Mutating a helical minibinder against a Frankia acyl carrier protein

The most distinctive residue of the target site is a serine, set between an aspartate and an isoleucine at the start of a helix. The target is an acyl carrier protein from an unclassified Frankia, and the binder is a 73-residue minibinder.

Target sequence: MSDNSAPDIIEALAAEYSRIKGVRRDLRASDRIVEDLRIDSISAIEMLVRVEELLGISIVADPRIAGLSTIGDILELVAVIRSGAEPTAERTA

Starting binder sequence: QLLAFLRLLRAVDFRGGPREAIRVMRRRGLAERFRRAEEGPHPDEERFAEVYRESFRALKEYRDEAERRRRAA

Predicted structure:
Amino acid sequence: MSDNSAPDIIEALAAEYSRIKGVRRDLRASDRIVEDLRIDSISAIEMLVRVEELLGISIVADPRIAGLSTIGDILELVAVIRSGAEPTAERTA
Amino acid sequence: QLLAFLRLLRAVDFRGGPREAIRVMRRRGLAERFRRAEEGPHPDEERFAEVYRESFRALKEYRDEAERRRRAA
Repeated sequence: MSDNSAPDIIEALAAEYSRIKGVRRDLRASDRIVEDLRIDSISAIEMLVRVEELLGISIVADPRIAGLSTIGDILELVAVIRSGAEPTAERTA
Repeated sequence: QLLAFLRLLRAVDFRGGPREAIRVMRRRGLAERFRRAEEGPHPDEERFAEVYRESFRALKEYRDEAERRRRAA
């Protein structure tokens, strides 16, 4: 329990989901954000901001959020952001 | 869909953060109205445009007031 694995991120998303919606629900990677969870754009941002605070990363400003469809998509984006933080735009073009 | 509120924040050039913007929307009852207008896939475009304008104004007023406080400090 010392790492921020996918289950830890899902639990954080679920906690925020419960605070926003007033109901308790386990989240699955396969859950569709709009169709299954009925999350609107404001609530989605609240959930993403909570993860930003927990992990100390920037998600909402990332243009790749346009492609998010499922909870699993959030997990993948978070993983990419955490591992793909590039300090310098270095290229050998 | 998921980007509607972000597009609004970008259009306002809101400097606070998304959490602060959401608080402004909630205090004015605009969060529920924006969400409802966002859900209509069909001829609610006039209603969405109205809610969008009201939300834009509210966020801009907040942003402008916050900037005035910052300059006064």

All structures and changes in binding described here are computed, and none is confirmed by measurement.

In the starting model, the binder's Phe5 and Glu38 both hydrogen-bond to that serine, target Ser41, while its Phe5, Ile22 and Phe34 gather around target Ile42. Binder Arg19 and Arg26 form salt bridges with target Glu53 and Glu46, respectively. Each step mutates the working design, meaning the best binder so far, and is judged against it.

1. L3F/E39A enlarges Leu3, which rests on target Ala66, and shortens Glu39, which has no stable partner. Set against the starting design, the variant is indistinguishable in predicted binding and is not kept. Phe3 lies against target Ser41 and Ala44, and Ala39 grazes target Asp40. Binder Pro18 and Ile22 lose their contacts with target Val49 and Glu46, so gains and losses may cancel.

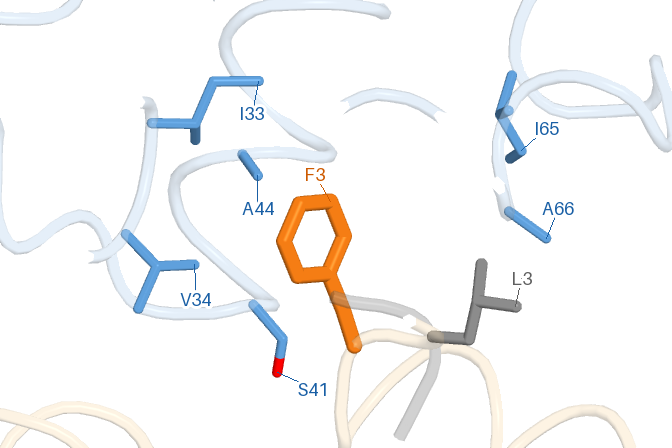
L3F near target Ser41, Ala44 and Ala66, with the old side chain gray, the new one orange and target residues blue. These views use one predicted model apiece and draw its polar contacts as dashes; the text goes by what most predictions agree on, which may be fewer bonds.

2. A31M/F34M changes two neighbours of target Ile42, which Ala31 skims and Phe34 presses against. The pair is predicted to weaken binding greatly and is discarded. No reliable pose emerges. Crowding at position 31 and loss of the aromatic ring are both plausible causes.

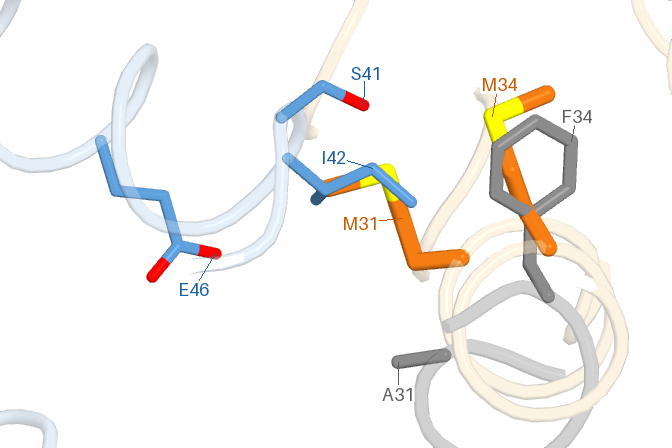
A31M/F34M beside target Ser41, Ile42 and Glu46.

3. E39M/D44S replaces two acidic loop residues, neither in steady contact with the target. The variant outperforms the working design in modelled binding and takes its place. Met39 lies along target Arg38, Ile39 and Asp40, whereas Ser44 finds no partner. Methionine probably supplies useful nonpolar surface to this target loop, although removing negative charge near an acidic target could help at either position.

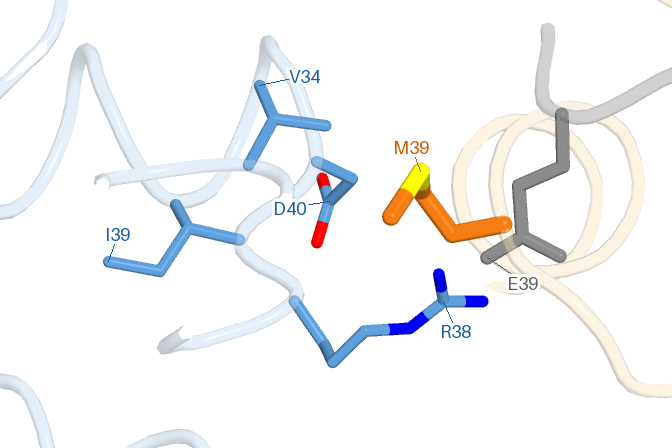
E39M beside target Arg38, Ile39 and Asp40.

4. L2P/A4R alters Leu2, now against target Ile33, Ala44 and Leu68, and Ala4, which brushes target Ser41. Compared with the working design, the variant shows superior predicted binding, and both mutations are kept. Pro2 sits on target Val34, while Arg4 still only brushes the serine. The contacts do not explain the gain; a stiffer terminus or added positive charge might.

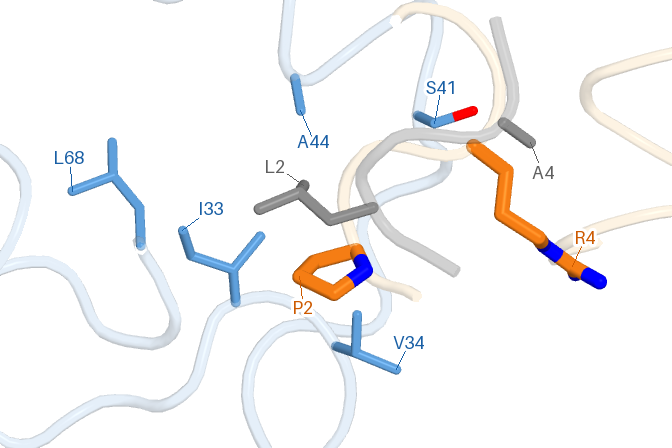
L2P/A4R among target Ile33, Val34, Ser41, Ala44 and Leu68.

5. L6D/G17S puts an acid in place of Leu6, which touches target Val60 and Ile65, and adds a side chain to the noncontacting Gly17. The pair has no appreciable effect on computed binding and is set aside. Asp6 retains only Ile65, but binder Arg10 gains hydrogen bonds to the target backbone at Val60 and Asp62, perhaps offsetting the lost packing.

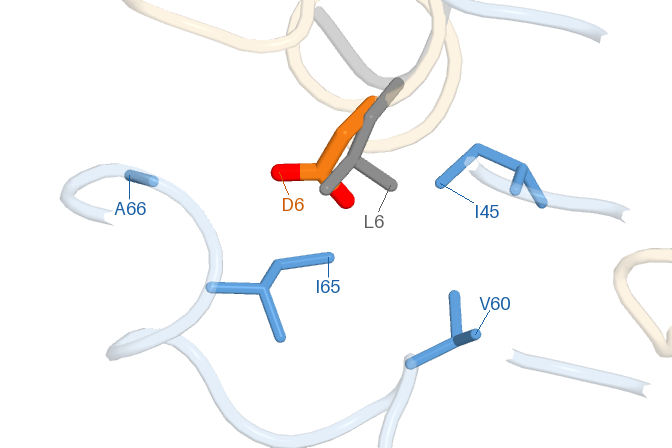
L6D near target Ile45, Val60 and Ile65.

6. P2M/Y52F replaces Pro2, on target Val34, and Tyr52, which makes no lasting target contact. The variant is predicted to underperform the working design and is dropped. Met2 reaches target Ile33, Ala44 and Leu68, as leucine does before step 4, and binder Arg35 loses a hydrogen bond to target Ser43. Both steps suggest that proline's rigidity is worth more here than a longer side chain, though neither isolates it.

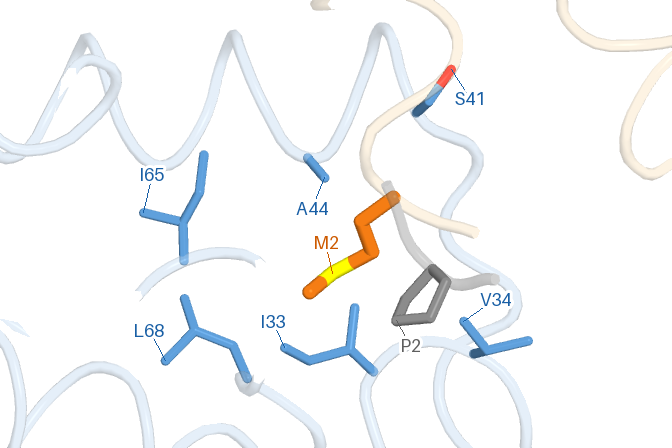
P2M among target Ile33, Val34, Ala44 and Leu68.

7. R27E/M39E makes acids of Arg27, which has no steady partner, and Met39, which spans target Val34, Arg38, Ile39 and Asp40. Beside the working design, its modelled binding is far inferior, and it is rejected. Glu39 scarcely reaches target Arg38, and binder Pro2 leaves target Val34. Lost loop packing and repulsion from the acidic target probably both contribute, mirroring step 3.

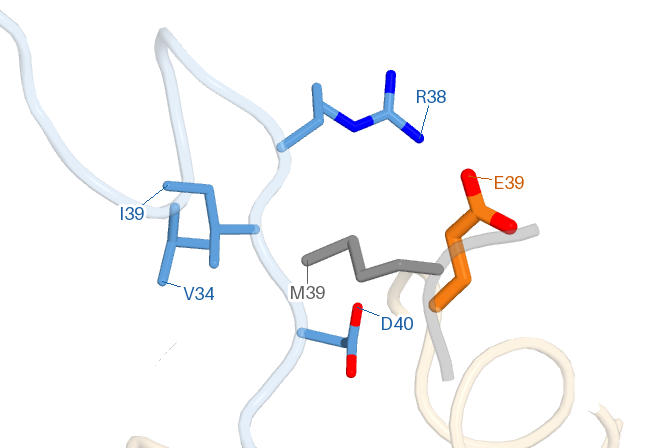
M39E beside target Val34, Arg38, Ile39 and Asp40.

8. F34Y/M39W adds a hydroxyl to Phe34, on target Ile42, and enlarges Met39, on the target loop. These mutations sharply weaken predicted binding and are not retained. Both new residues keep their predecessors' partners, and only binder Arg19's contact with target Val49 disappears. That hardly explains so large a loss, though the hydroxyl or the bulky indole may fit poorly.

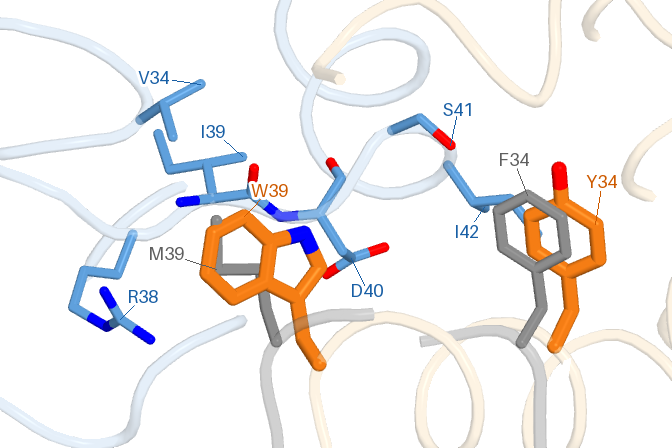
F34Y/M39W with target Val34 and Arg38 through Ile42.

9. R10Q/R35P removes two arginines. Arg10 lightly touches the target around Val60 and Asp62, while Arg35 contacts target Ile42, pairs with Asp40 and hydrogen-bonds to Ser43. Computed binding falls far below that of the working design, which stands. Gln10 grazes target Pro63 and Ala66, Pro35 keeps the packing without either polar bond, and the binder's N-terminal contacts rearrange. Besides losing those bonds, proline may distort the third helix.

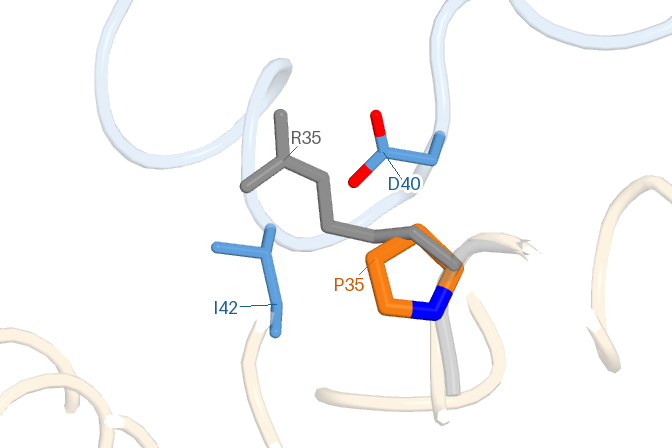
R35P near target Asp40 and Ile42, with the old binder laid onto the new pose.

10. R10F/A31W places aromatics at two marginal contacts, Arg10 by the target's Val60 to Ala66 stretch and Ala31 by target Ile42. Against the working design, predicted binding is much inferior, and the variant is discarded. It cannot be placed with confidence. As in step 2, position 31 may lack room for a large side chain.

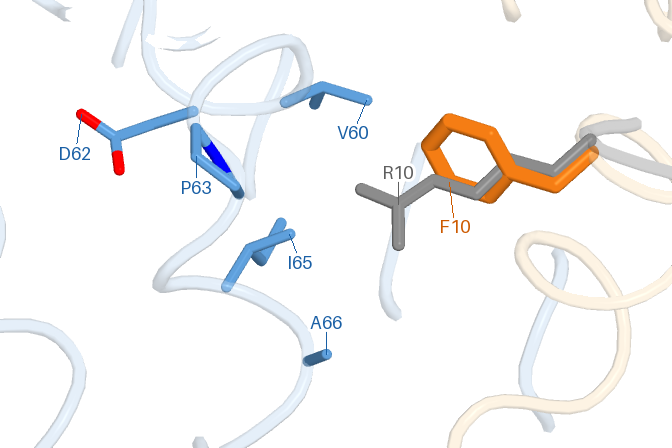
R10F near target Val60, Asp62 and Ile65, with the variant laid onto the earlier design's pose.

11. L6P/R19Y changes Leu6, on target Val60 and Ile65, and Arg19, which lies on target Val49 and bridges to Glu53. The pair weakens modelled binding and is dropped. Pro6 meets target Ile45, Ile65 and Ala66 as the binder's N-terminal contacts shift, and Tyr19 keeps only target Val49. The missing salt bridge and a proline within the first helix are both likely costs.

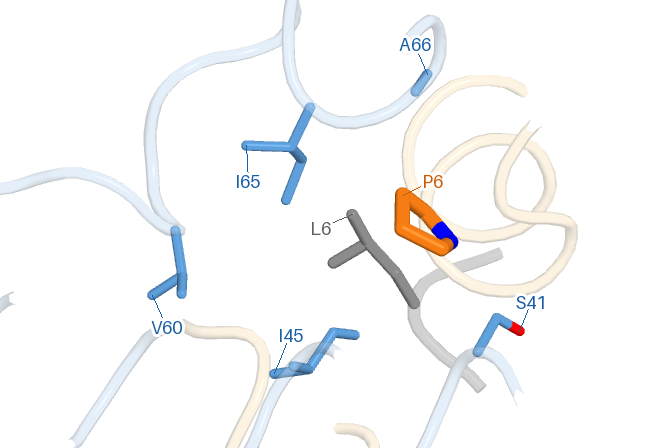
L6P near target Ile45, Val60, Ile65 and Ala66.

12. R4V/R19N/I22M alters Arg4, just touching target Ser41; Arg19, on target Val49 and Glu53; and Ile22, on target Ile42 and Glu46. The variant is expected to bind far less well than the working design and is rejected. Without a dependable pose the cause is uncertain, but neutral asparagine cannot reproduce the salt bridge.

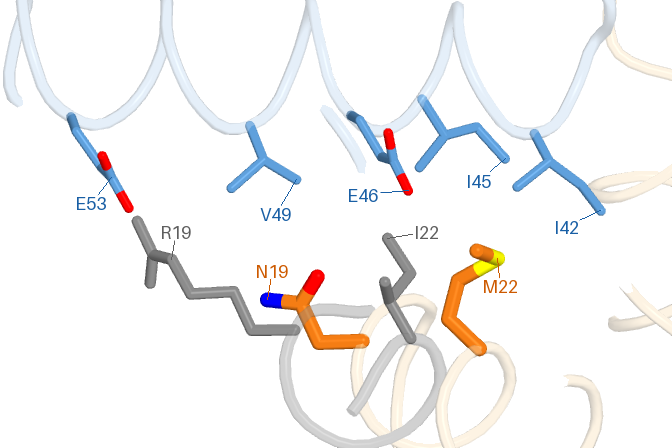
R19N/I22M facing target Ile42, Glu46, Val49 and Glu53.

13. Q1P/L6D/R26E changes the unpartnered Gln1, revisits Leu6 on target Val60 and Ile65, and reverses the charge of Arg26, which pairs with target Glu46. Set against the working design, the variant has superior predicted binding, and all three mutations carry forward. Pro1 grazes target Ala66 and Leu68, Asp6 keeps target Ile65, and binder Arg10 hydrogen-bonds to the target backbone at Val60, Ala61 and Asp62. The gain comes despite Glu26 facing a like charge and binder Arg35 losing its bond to target Ser43. Asp6 may orient Arg10 from one helical turn away, but similar bonds bring no net gain in step 5, so the credit cannot be assigned.

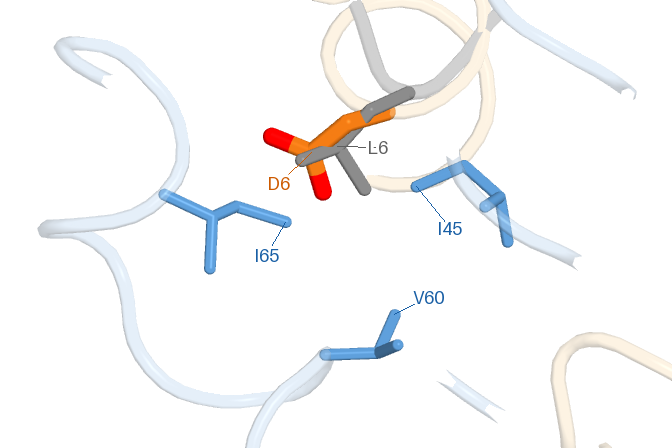
L6D with target Ile45, Val60 and Ile65.

14. I22M/R35K/M39I changes Ile22, on target Ile42 and Glu46; Arg35, now salt-bridged to target Asp40 and Glu46; and Met39, on target Val34, Arg38 and Asp40. Together they greatly weaken computed binding and are discarded. Met22 keeps both partners, Lys35 packs without either salt bridge, and Ile39 misses target Val34. Reach and shape seem to matter even when chemical class is conserved.

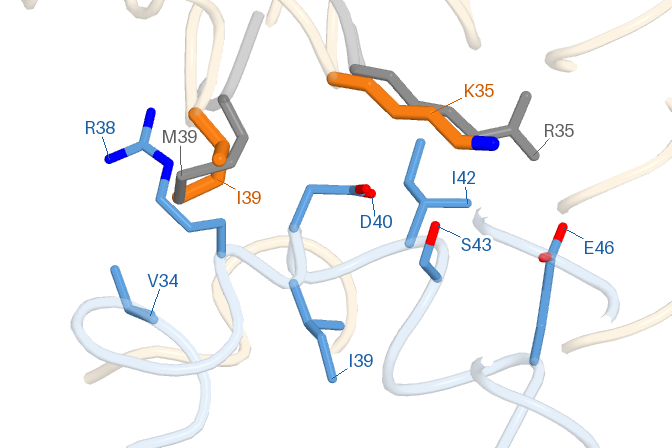
R35K/M39I with target Val34, Arg38, Asp40 and Glu46.

15. R19H/I22W/M39Q replaces Arg19, paired with target Glu53 but close to target Arg50, along with Ile22 on target Ile42 and Glu46, and Met39 on the target loop. Predicted binding trails the working design by a wide margin, so nothing is kept. The pose is unresolved, leaving a lost salt bridge, crowding by tryptophan and a more polar loop contact as possible causes.

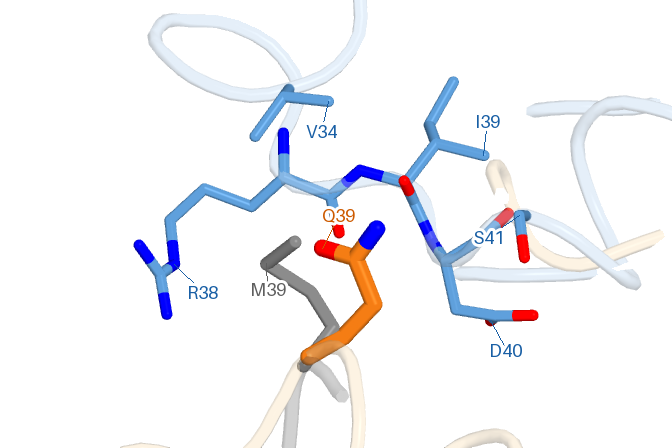
M39Q near target Val34, Arg38 and Asp40, with the variant laid onto the earlier design's pose.

16. P1L/R19Y/R35H exchanges Pro1, just touching target Ala66 and Leu68, and the arginines that pair with target Glu53, Asp40 and Glu46. In comparison with the working design, modelled binding is far inferior, and the variant is dropped. No trustworthy arrangement is found, plausibly because neither tyrosine nor mostly neutral histidine can replace arginine against these acids.

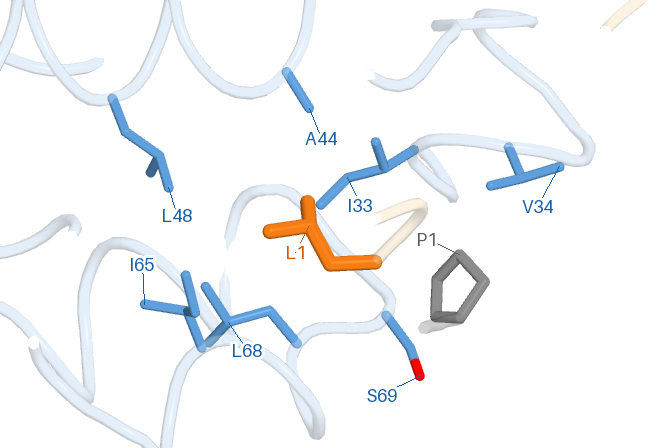
P1L near target Ile33, Val34 and Leu68.

17. R7V/F56Y changes Arg7 in the first helix and Phe56 in the fourth, neither steadily touching the target. The pair improves predicted binding and is adopted. The new residues also lack steady contacts, while binder Leu3 gains target Ala44 and binder Arg10 loses its bond to target Ala61. These small shifts leave the improvement unexplained, and the effect may be indirect.

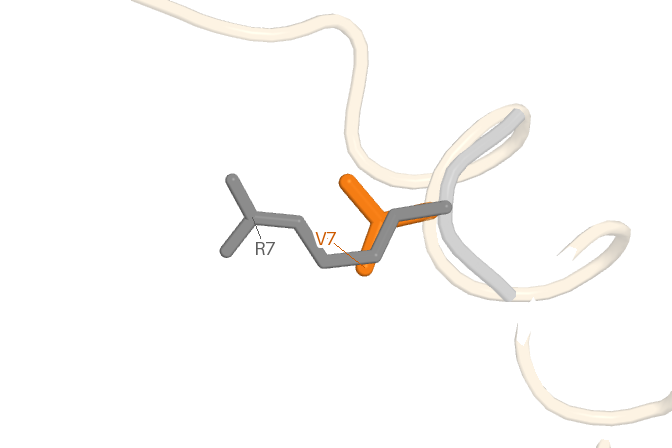
R7V, with no target residue close enough to be drawn.

18. L3V/R10D shortens Leu3, on target Ser41 and Ala44, and reverses the charge of Arg10, bonded to the target backbone at Val60 and Asp62. The variant greatly underperforms the working design in computed binding and is rejected. Val3 moves to target Ala66, the terminal prolines shift, binder Asp6 leaves target Ile65, and Asp10 has no steady partner. Aspartate's inability to donate hydrogen bonds to backbone carbonyls probably contributes.

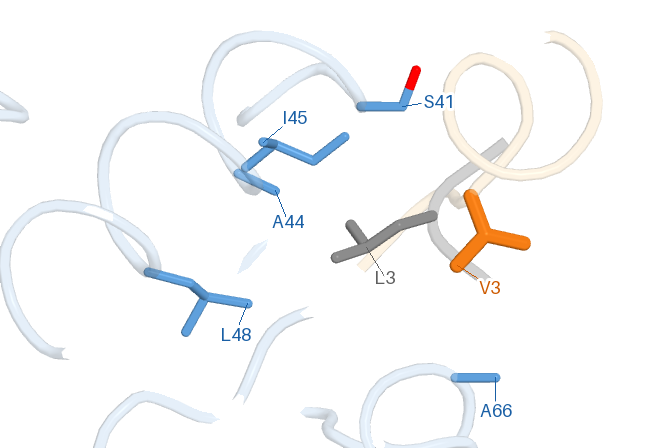
L3V near target Ser41, Ala44 and Ala66.

19. A31G/E38P alters Ala31, at the edge of target Ile42, and Glu38, which lies against target Asp40 and hydrogen-bonds to both backbone and side chain of target Ser41. Judged against the working design, predicted binding is far inferior, and the pair is discarded. There is no credible pose to inspect, but proline cannot make those bonds, and either mutation could destabilize the third helix.

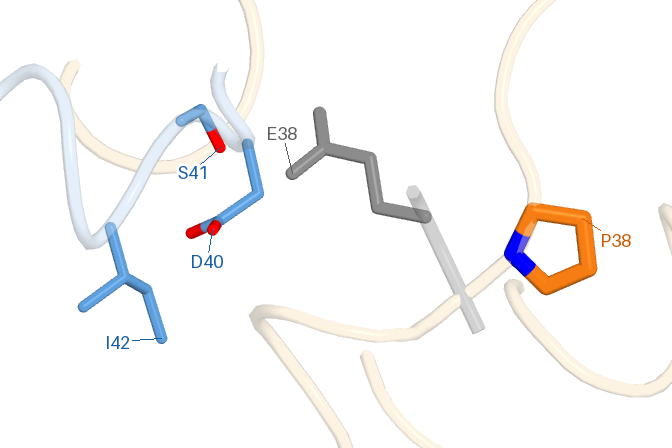
E38P near target Asp40, Ser41 and Ile42, with the variant laid onto the earlier design's pose.

The best design overall is that of step 17, carrying Q1P/L2P/A4R/L6D/R7V/R26E/E39M/D44S/F56Y. It is predicted to bind far better than the start, and its interface is modelled with confidence.

Final binder sequence: PPLRFDVLLRAVDFRGGPREAIRVMERRGLAERFRRAEMGPHPSEERFAEVYRESYRALKEYRDEAERRRRAA

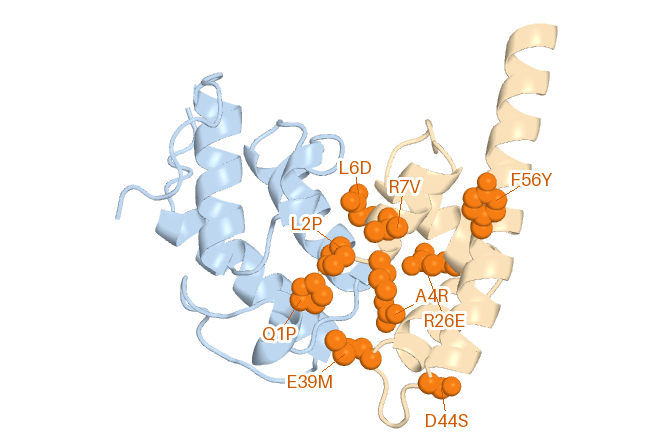
The final complex, with the target pale blue, the binder pale orange and side chains that differ from the start as orange spheres.

Because every step combines mutations, preferences at single positions remain inferences. The predictions favor a binder that grips target Ser41 through Glu38 and the backbone of Phe5, a residue never varied, and surrounds target Ile42 with the nonpolar Phe5, Ile22 and Phe34, keeping alanine at position 31. They favor flexible methionine at binder position 39, along the target loop from Arg38 to Asp40. Arginine is preferred at binder position 10, for the target backbone at Val60 and Asp62; at 19, for target Glu53; and at 35, against target Asp40 and Ile42, although its salt bridges there are absent from the final model. At the binder's N-terminus, two prolines followed by leucine fare well, and acids are tolerated at positions 6 and 26.

The predictions disfavor variants that replace those three arginines, even with lysine at 35, or that alter Ile22, Ala31 or Phe34. They also argue against acidic, branched or bulky substitutes for Met39, and against proline at the binder's helical positions 6, 35 and 38.